Substitutions in a nanobody against the conjugal transfer protein TraR

The target is the conjugal transfer protein TraR from Micromonosporaceae, or possibly one domain of it. The site is a helical surface where hydrophobic side chains lie among threonines, glutamines and a few charged residues.

Target sequence: MLSRQDQLDALRAVLEEQFQRQTEELTELTVYSGDPERNGYDPHEIATRIATTRQTLAETTQALQRMAEGTYGRCEECQADIPVERLEIRPQARYCVACQRVRSA

The binder is a nanobody (VHH), with this starting sequence: QVQLVESGGGLVQAGGSLRLSCAASGSISSIEIMGWYRQAPGKQRELVAAIGPPGYKSYADSVKGRFTISRDNAKNTVYLQMNSLKPGDTAVYYCNLLASRGGALLAYWGQGTQVTVSS

Backbone model:
Amino acid sequence: MLSRQDQLDALRAVLEEQFQRQTEELTELTVYSGDPERNGYDPHEIATRIATTRQTLAETTQALQRMAEGTYGRCEECQADIPVERLEIRPQARYCVACQRVRSA
Amino acid sequence: QVQLVESGGGLVQAGGSLRLSCAASGSISSIEIMGWYRQAPGKQRELVAAIGPPGYKSYADSVKGRFTISRDNAKNTVYLQMNSLKPGDTAVYYCNLLASRGGALLAYWGQGTQVTVSS
Repeated sequence: MLSRQDQLDALRAVLEEQFQRQTEELTELTVYSGDPERNGYDPHEIATRIATTRQTLAETTQALQRMAEGTYGRCEECQADIPVERLEIRPQARYCVACQRVRSA
Repeated sequence: QVQLVESGGGLVQAGGSLRLSCAASGSISSIEIMGWYRQAPGKQRELVAAIGPPGYKSYADSVKGRFTISRDNAKNTVYLQMNSLKPGDTAVYYCNLLASRGGALLAYWGQGTQVTVSS
């Protein structure tokens, strides 16, 4: 049985891999959008993917910063521990399920 | 308009060190990512190291513990300190900068600098 800290440590590796992948994707999309030789691509779709990737990367880096600060895995609204199963699905989560539902309503 | 000027490449024996520099000049409004890529013959270009917001540094597994990326804001310069070099590090190294300008994200690349590690 893994401790909560062991489970959170495993999530750091996940977030680090996500940072690498998202950085590479954003770079490739950005190069692609500026390439005069591109064919058959919808510029609006590419701009949307760039925007989405920039947002996702920001969330990933903010989660990594919370790990460095020692606050990762704590709900920013109610201060309770965020369930590990929620973090396993969405490592960037800032709120527990209950607080997220209130904020999304 | 941003221009990147790379320096510091060369030939070095295995176990040696090199420091790559990339100076950014021109009108820089908002830098989101600074990084180093490399491409060896017959291989795809790969991300070696990056600094992302808010300054988080990331490294490819193959270089962790040996390479260090850093930034000097006063000089608009990014560095890659490469220690304990191996023949497998032989590649052309490219500086890369993603910056916002007028609401758009733009990619800037250096011309590349050759790093050759002899056994």

All structures and binding outcomes here are computed, not measured. Residues are numbered sequentially along each chain, not by an antibody scheme.

In the starting design, CDR1 forms a salt bridge from Glu32 to target Arg54 and rests Ile33 on target Thr23. In CDR2, Pro53 has a backbone hydrogen bond with target Thr61, while Tyr56 and Ser58 meet target Phe19 and hydrogen-bond to target Glu16 and Gln20, respectively. CDR3 lays Leu98, Leu105 and Ala107 over the area around target Leu26 and Thr30. The framework also takes part, with Leu47 beside target Gln20, Thr23 and Glu24, and both Tyr37 and Trp109 against target Thr27. Each candidate is a single substitution in the best design so far.

1. Valine goes in place of Leu105 in CDR3, and judged against the starting design, the predicted hold on the target is looser. Both side chains lie against target Leu26 and Arg54, so the contacts alone do not explain the loss. Valine is shorter and branches closer to the backbone, and may fill the space less well.

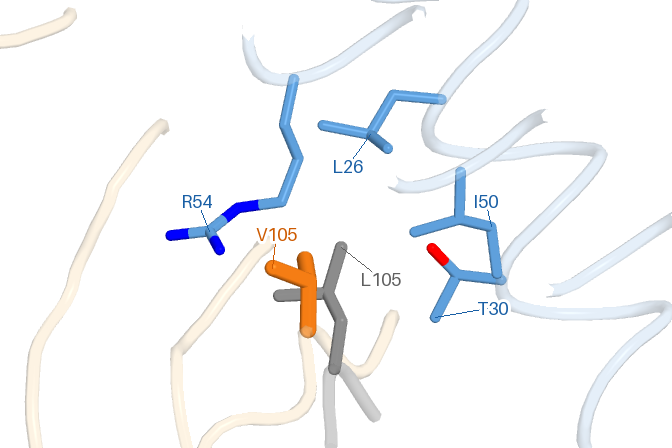
Valine (orange) in place of binder Leu105 (gray), with target Leu26, Thr30, Ile50 and Arg54 in blue. Only one of the repeated predictions is pictured each time, with dashes for its possible hydrogen bonds; the text follows the consensus of the predictions, so the two can differ.

2. Tyrosine in place of Ile33 in CDR1 is predicted to be binding-neutral. Isoleucine rests on target Thr23, whereas the larger ring reaches target Leu26 and Leu57. Backbone hydrogen bonds also appear between binder Leu47 and target Glu24, and between binder Tyr59 and target Gln20. The exchange seems to come out even, and the substitution is not kept.

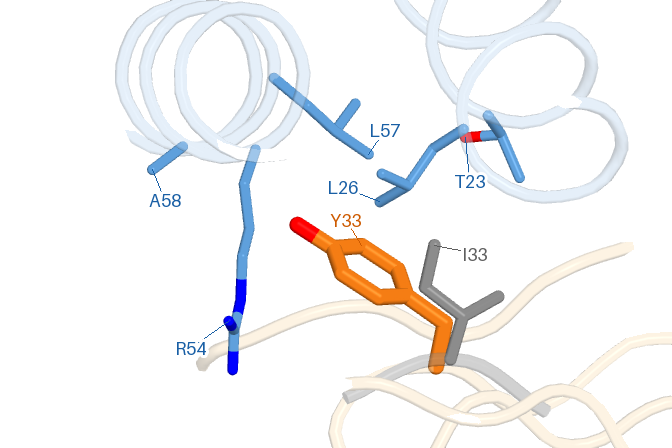
Tyrosine in place of binder Ile33, with target Thr23, Leu26, Arg54 and Leu57.

3. The binder takes leucine in place of Asn96 in CDR3, and its computed affinity holds steady. Asparagine only grazes target Thr27, while leucine settles against it. Binder Glu32 adds packing against target Arg54, but binder Leu47 loses its packing against target Gln20. These shifts may cancel, and Asn96 stays.

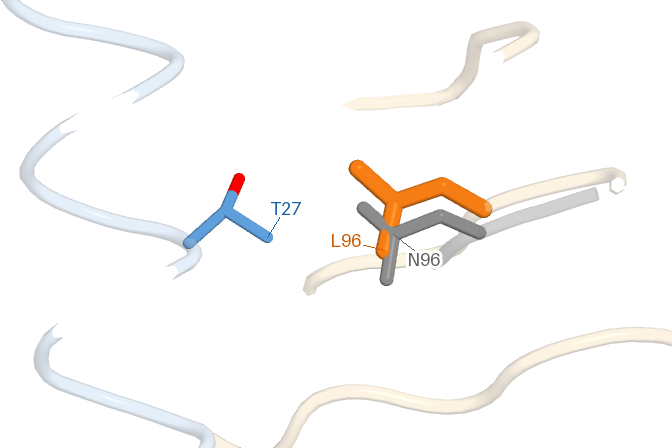
Leucine in place of binder Asn96, beside target Thr27.

4. With lysine in place of Ser58 in CDR2, predicted binding gets much worse. Serine fits against target Phe19 and hydrogen-bonds to target Gln20. The lysine candidate cannot be placed reliably on the target, so its contacts are unknown. A long, charged side chain probably has no room where the small hydroxyl group sits.

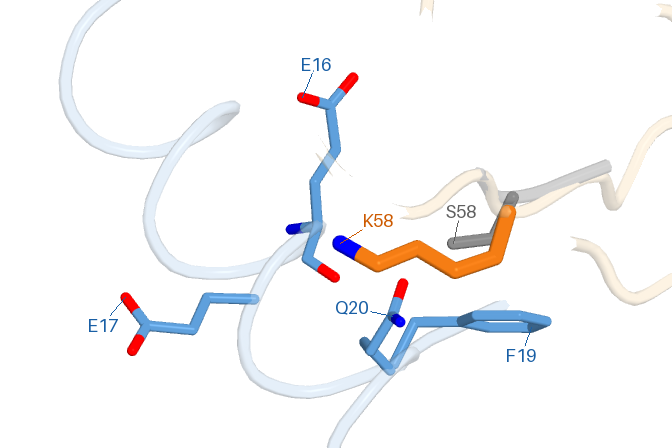
Lysine in place of binder Ser58, laid onto the earlier design's pose, with target Glu16, Phe19 and Gln20.

5. Proline in place of Ile33 is expected to leave the nanobody binding far less tightly. Isoleucine meets target Thr23, but no dependable arrangement of the complex emerges with proline. Since tyrosine is tolerated in this same design, the trouble may lie in the backbone: proline restricts it and removes an amide hydrogen, which could distort CDR1.

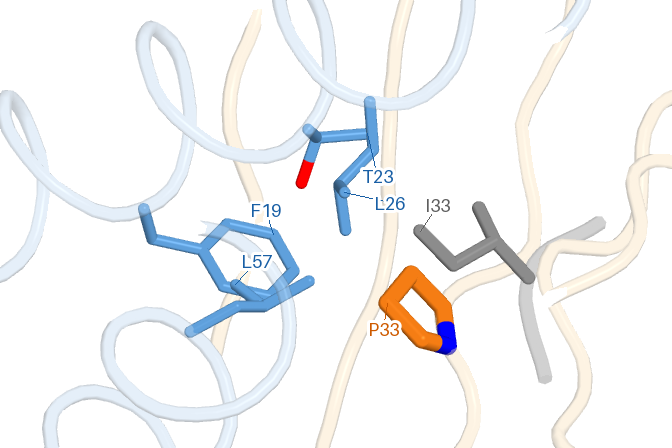
Proline in place of binder Ile33, with target Phe19, Thr23, Leu26 and Leu57.

6. With arginine in place of Gly103 in CDR3, the modelled hold is neither firmer nor looser than that of the best design so far. Either residue only brushes target Arg54. The position seems peripheral enough for the new positive charge to keep clear of the target's own. Glycine is retained.

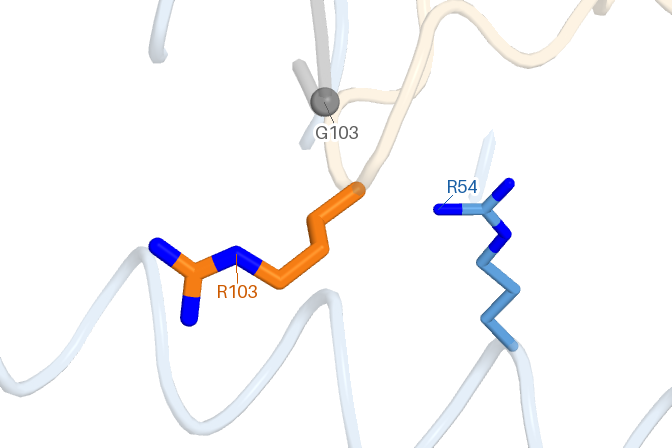
Arginine in place of binder Gly103, with target Arg54.

7. Glycine in place of Glu32 in CDR1 is a large predicted loss for binding. It removes the carboxylate that pairs with target Arg54, and the candidate's position on the target becomes uncertain. This suggests that the salt bridge anchors the binder, although the added flexibility of glycine could also unsettle the loop.

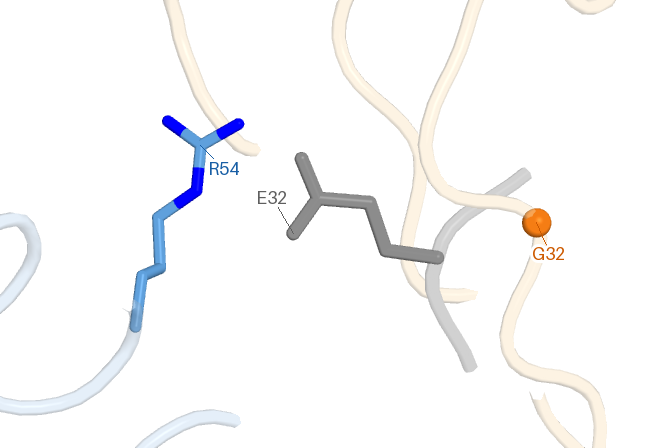
Glycine in place of binder Glu32, laid onto the earlier design's pose, with target Arg54.

8. The binder is modified with histidine in place of Leu98 in CDR3, and its predicted affinity falls. Leucine covers target Leu26, Thr27 and Thr30, whose methyl groups offer a nonpolar surface. The histidine candidate gives no trustworthy placement, but a flat, polar ring is plausibly a poor match for that surface.

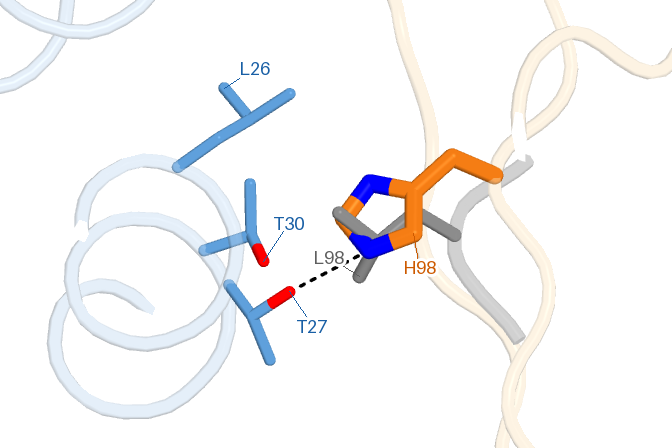
Histidine in place of binder Leu98, with target Leu26, Thr27 and Thr30.

9. When it comes to aspartate in place of Tyr56 in CDR2, computed binding gets worse. Tyrosine lies against target Phe19 and Leu64 and hydrogen-bonds to target Glu16. Aspartate keeps only the contact with target Leu64, and its charge may be unwelcome near the glutamate. New packing of binder Ile33 against target Phe19, and of binder Pro54 against target Thr61, apparently does not make up for the ring.

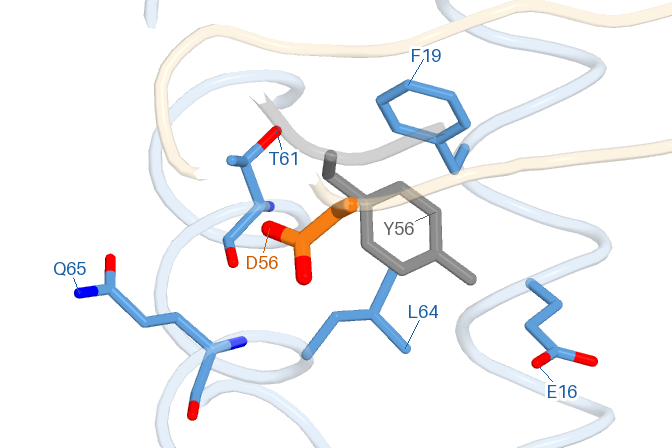
Aspartate in place of binder Tyr56, with target Glu16, Phe19, Thr61 and Leu64.

10. Lysine in place of Tyr59 in CDR2 is expected to leave the nanobody binding about as tightly. Tyrosine has a glancing contact with target Gln20, and lysine an equally faint one with target Glu16, with no salt bridge despite the opposite charges. Binder Leu47 also stops packing against target Thr23. The starting design remains the best design so far.

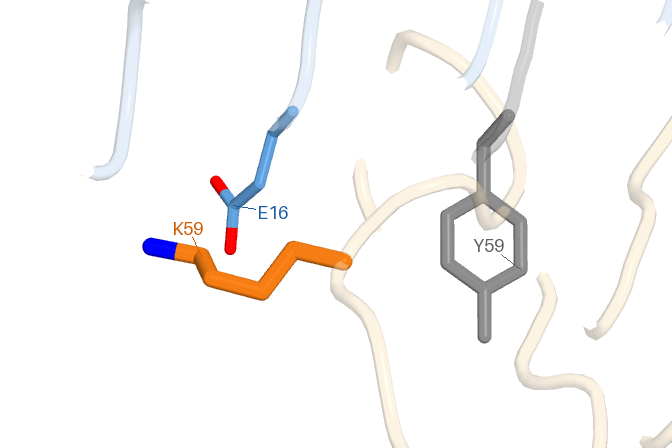
Lysine in place of binder Tyr59, with the old binder laid onto the new pose and target Glu16 shown.

11. Proline goes in place of Gly52 in CDR2, and judged against the best design so far, the predicted hold is firmer. Glycine scarcely reaches target Phe19, whereas the proline ring sits against both target Phe19 and Thr61. It probably fills an empty nonpolar space, and it may also stiffen the loop in a suitable shape. Pro52 is carried forward.

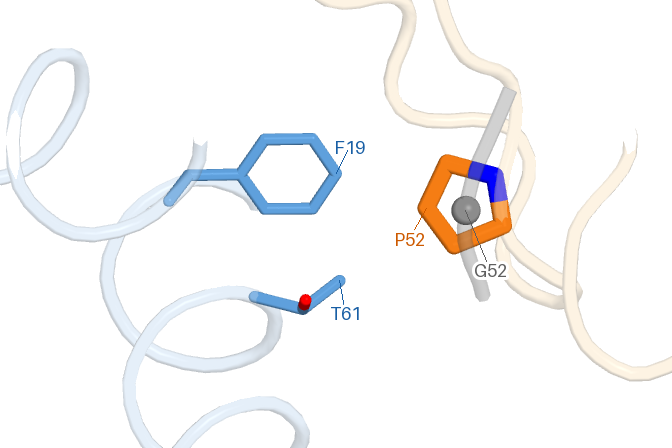
Proline in place of binder Gly52, with target Phe19 and Thr61.

12. Threonine in place of Gly103 is computed to be binding-neutral. Like glycine and the earlier arginine, it has only marginal contact with target Arg54. This supports the idea that side chains here lie outside the working interface. The substitution is not kept.

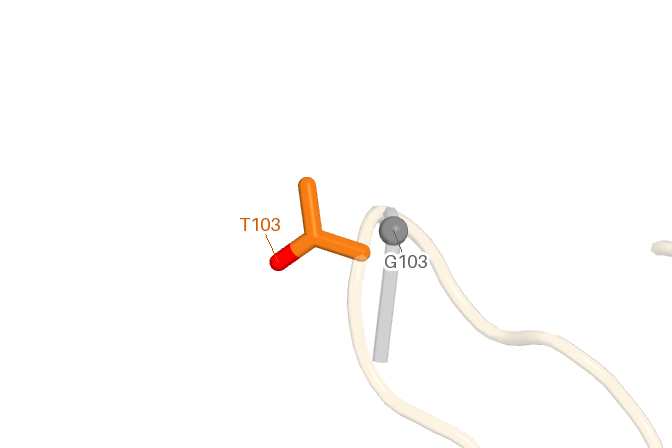
Threonine in place of binder Gly103, with no target residue close enough to be drawn.

13. The binder takes lysine in place of Leu105, and its predicted affinity falls sharply. In the best design so far, this leucine nestles among target Leu26, Thr30, Ile50 and Arg54. With lysine, the complex cannot be modelled with confidence. A positive charge would likely be costly in a largely nonpolar patch beside an arginine. Taken with the valine result, this suggests that both shape and hydrophobicity matter here.

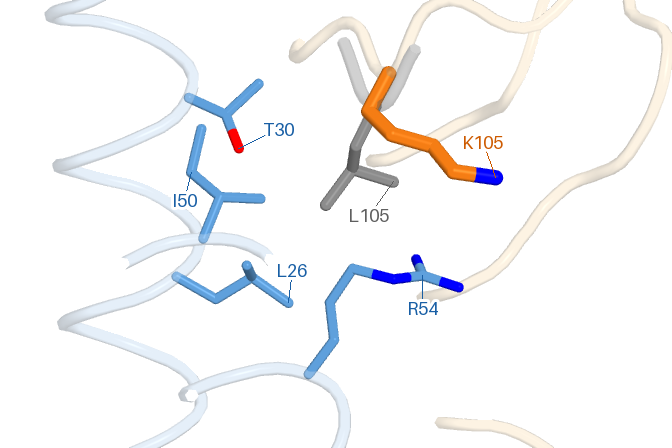
Lysine in place of binder Leu105, with target Leu26, Thr30, Ile50 and Arg54.

14. With asparagine in place of Pro54 in CDR2, predicted binding gets better. Proline merely skims target Thr61 and Gln65, while asparagine forms a hydrogen bond with that glutamine. Side-chain amides can both donate and accept hydrogen bonds, so the two are natural partners, and the new bond is a likely source of the gain. Asn54 is carried forward alongside Pro52.

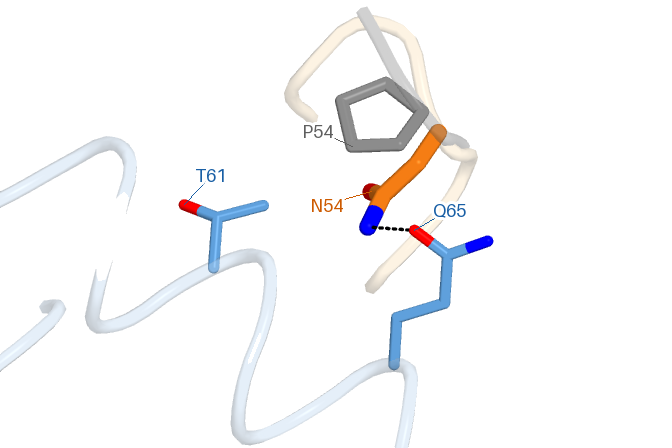
Asparagine in place of binder Pro54, with target Thr61 and Gln65.

15. Tyrosine in place of Ile33, now in the design with Pro52 and Asn54, is expected to leave the nanobody binding far less tightly. Here isoleucine contacts both target Thr23 and Leu57, and tyrosine keeps only the threonine. Binder Asn54 loses its hydrogen bond to target Gln65, and binder Tyr56 leaves target Phe19 while gaining a hydrogen bond to target Glu16. New contacts of binder Ala50 with target Phe19, and of binder Leu105 with target Thr30, do not appear to compensate. The bulky ring, tolerated in the starting design, may now shift the binder enough to spoil the fit of CDR2.

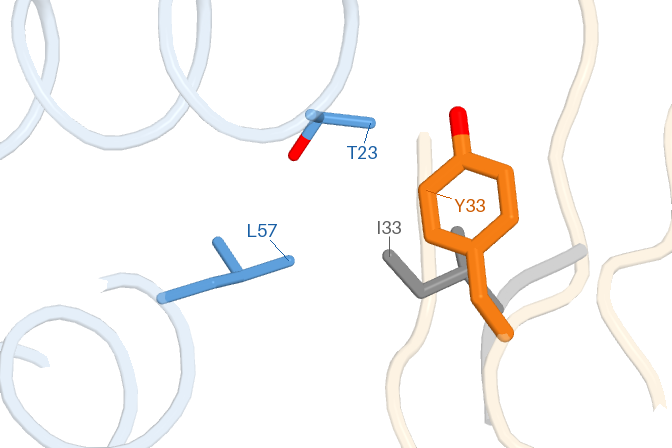
Tyrosine in place of binder Ile33, with target Thr23 and Leu57.

16. With histidine in place of Tyr59, the modelled hold is firmer than that of the best design so far. Both residues make only slight contact with target Gln20, so the contacts do not explain the gain. His59 is carried forward with Pro52 and Asn54.

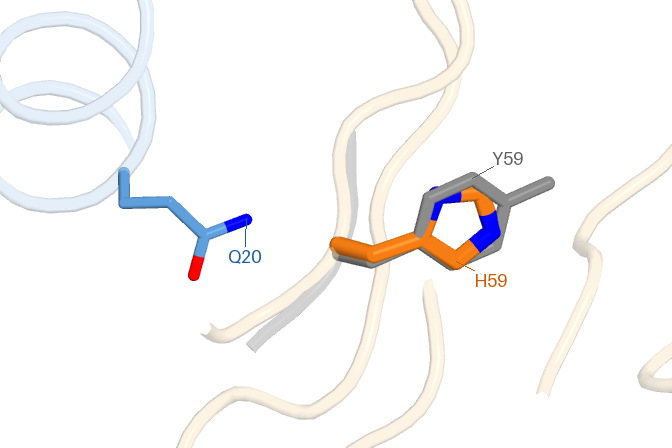
Histidine in place of binder Tyr59, with target Gln20.

17. Tyrosine in place of Ile33, this time with His59 also present, is a predicted loss for binding. The ring stays on target Thr23 and hydrogen-bonds to target Thr27, but gives up target Leu57. Binder Leu98 gains contact with target Thr30, while binder Tyr37, Ala107 and Trp109 lose their packing against target Thr27, Thr30 and Val31, respectively. Again the larger residue seems to be accommodated at the expense of contacts elsewhere, and Ile33 stays.

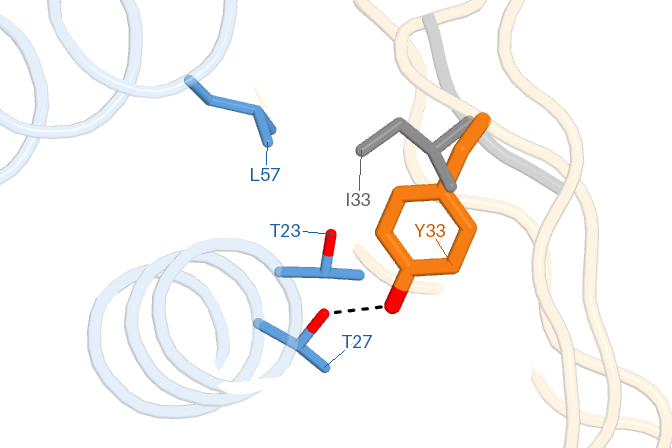
Tyrosine in place of binder Ile33, with target Thr23, Thr27 and Leu57.

18. The binder is modified with methionine in place of Leu106 in CDR3, and its computed affinity holds steady. Unlike neighbouring Leu105, this residue hardly engages the target, and either side chain just brushes target Thr30. Exchanging one nonpolar group for another at the rim presumably changes little. Leucine is retained.

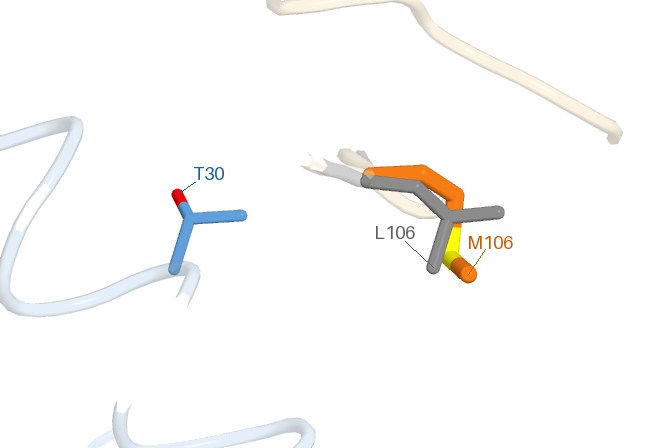
Methionine in place of binder Leu106, with target Thr30.

19. When it comes to tyrosine in place of Asn54, predicted binding gets worse. The hydrogen bond to target Gln65 gives way to packing against target Thr61. Binder Tyr56 and Leu105 gain contacts with target Glu16 and Thr30, respectively, while binder Ala107 and Trp109 lose theirs with target Thr30 and Val31. Both tyrosine and proline lack the bond to the glutamine and trail asparagine, which suggests that a polar partner counts for more here than bulk.

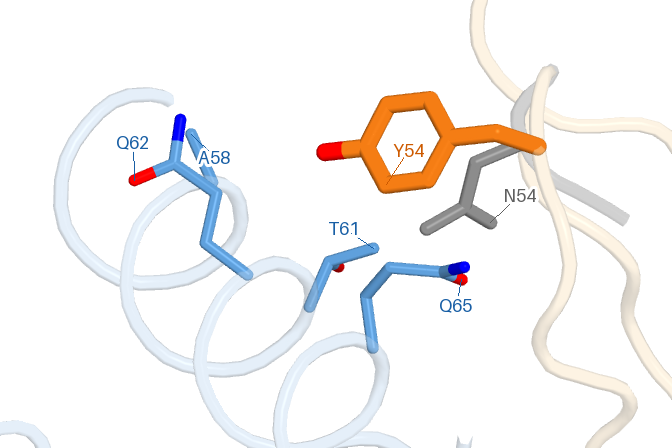
Tyrosine in place of binder Asn54, with target Ala58, Thr61, Gln62 and Gln65.

The best design overall is candidate 16, which is predicted to bind far better than the starting design and has a confidently modelled interface. Its substitutions all lie in CDR2: proline in place of Gly52, asparagine in place of Pro54 and histidine in place of Tyr59.

Final sequence: QVQLVESGGGLVQAGGSLRLSCAASGSISSIEIMGWYRQAPGKQRELVAAIPPNGYKSHADSVKGRFTISRDNAKNTVYLQMNSLKPGDTAVYYCNLLASRGGALLAYWGQGTQVTVSS

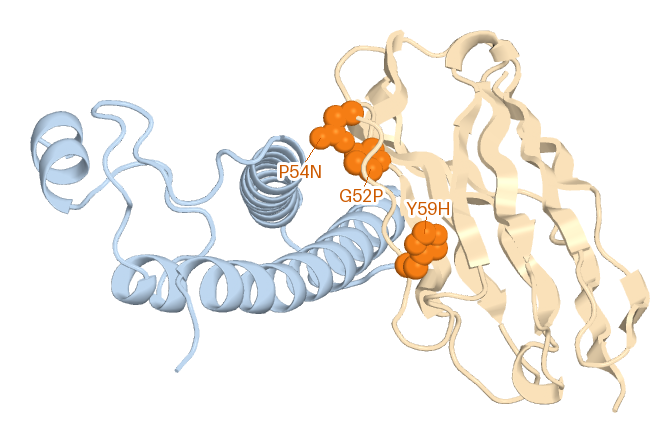
The whole final complex, with the target in pale blue, the binder in pale orange and the side chains that differ from the start as orange spheres.

Against this target, the predictions favor close nonpolar cover of the patches around target Phe19 and Leu26, with matched polar partners at their edges. Around target Phe19, they favor proline at binder position 52, an aromatic tyrosine at 56 and a small serine at 58 that can hydrogen-bond to target Gln20. Around target Leu26, they favor leucines at binder positions 98 and 105, with a compact isoleucine at 33 spanning target Thr23 and Leu57.

At the edges, they favor an acidic residue at binder position 32 for target Arg54, asparagine at 54 for target Gln65 and, for reasons that are unclear, histidine at 59. The binder's framework residues Tyr37, Leu47 and Trp109 also line the final interface, as does Ala107 of CDR3, and binder Lys64 forms a salt bridge with target Glu16, although no candidate tests these positions. The substitutions tried at binder positions 96, 103 and 106 make little predicted difference.

The predictions weigh most heavily against lysine at binder position 58 or 105, glycine at 32 and proline at 33. They also disfavor valine at 105, histidine at 98, aspartate at 56 and tyrosine at 54. Tyrosine at 33 is neutral in the starting design but disfavored once CDR2 fits more closely, so a substitution tolerated in one design needs checking again in the next.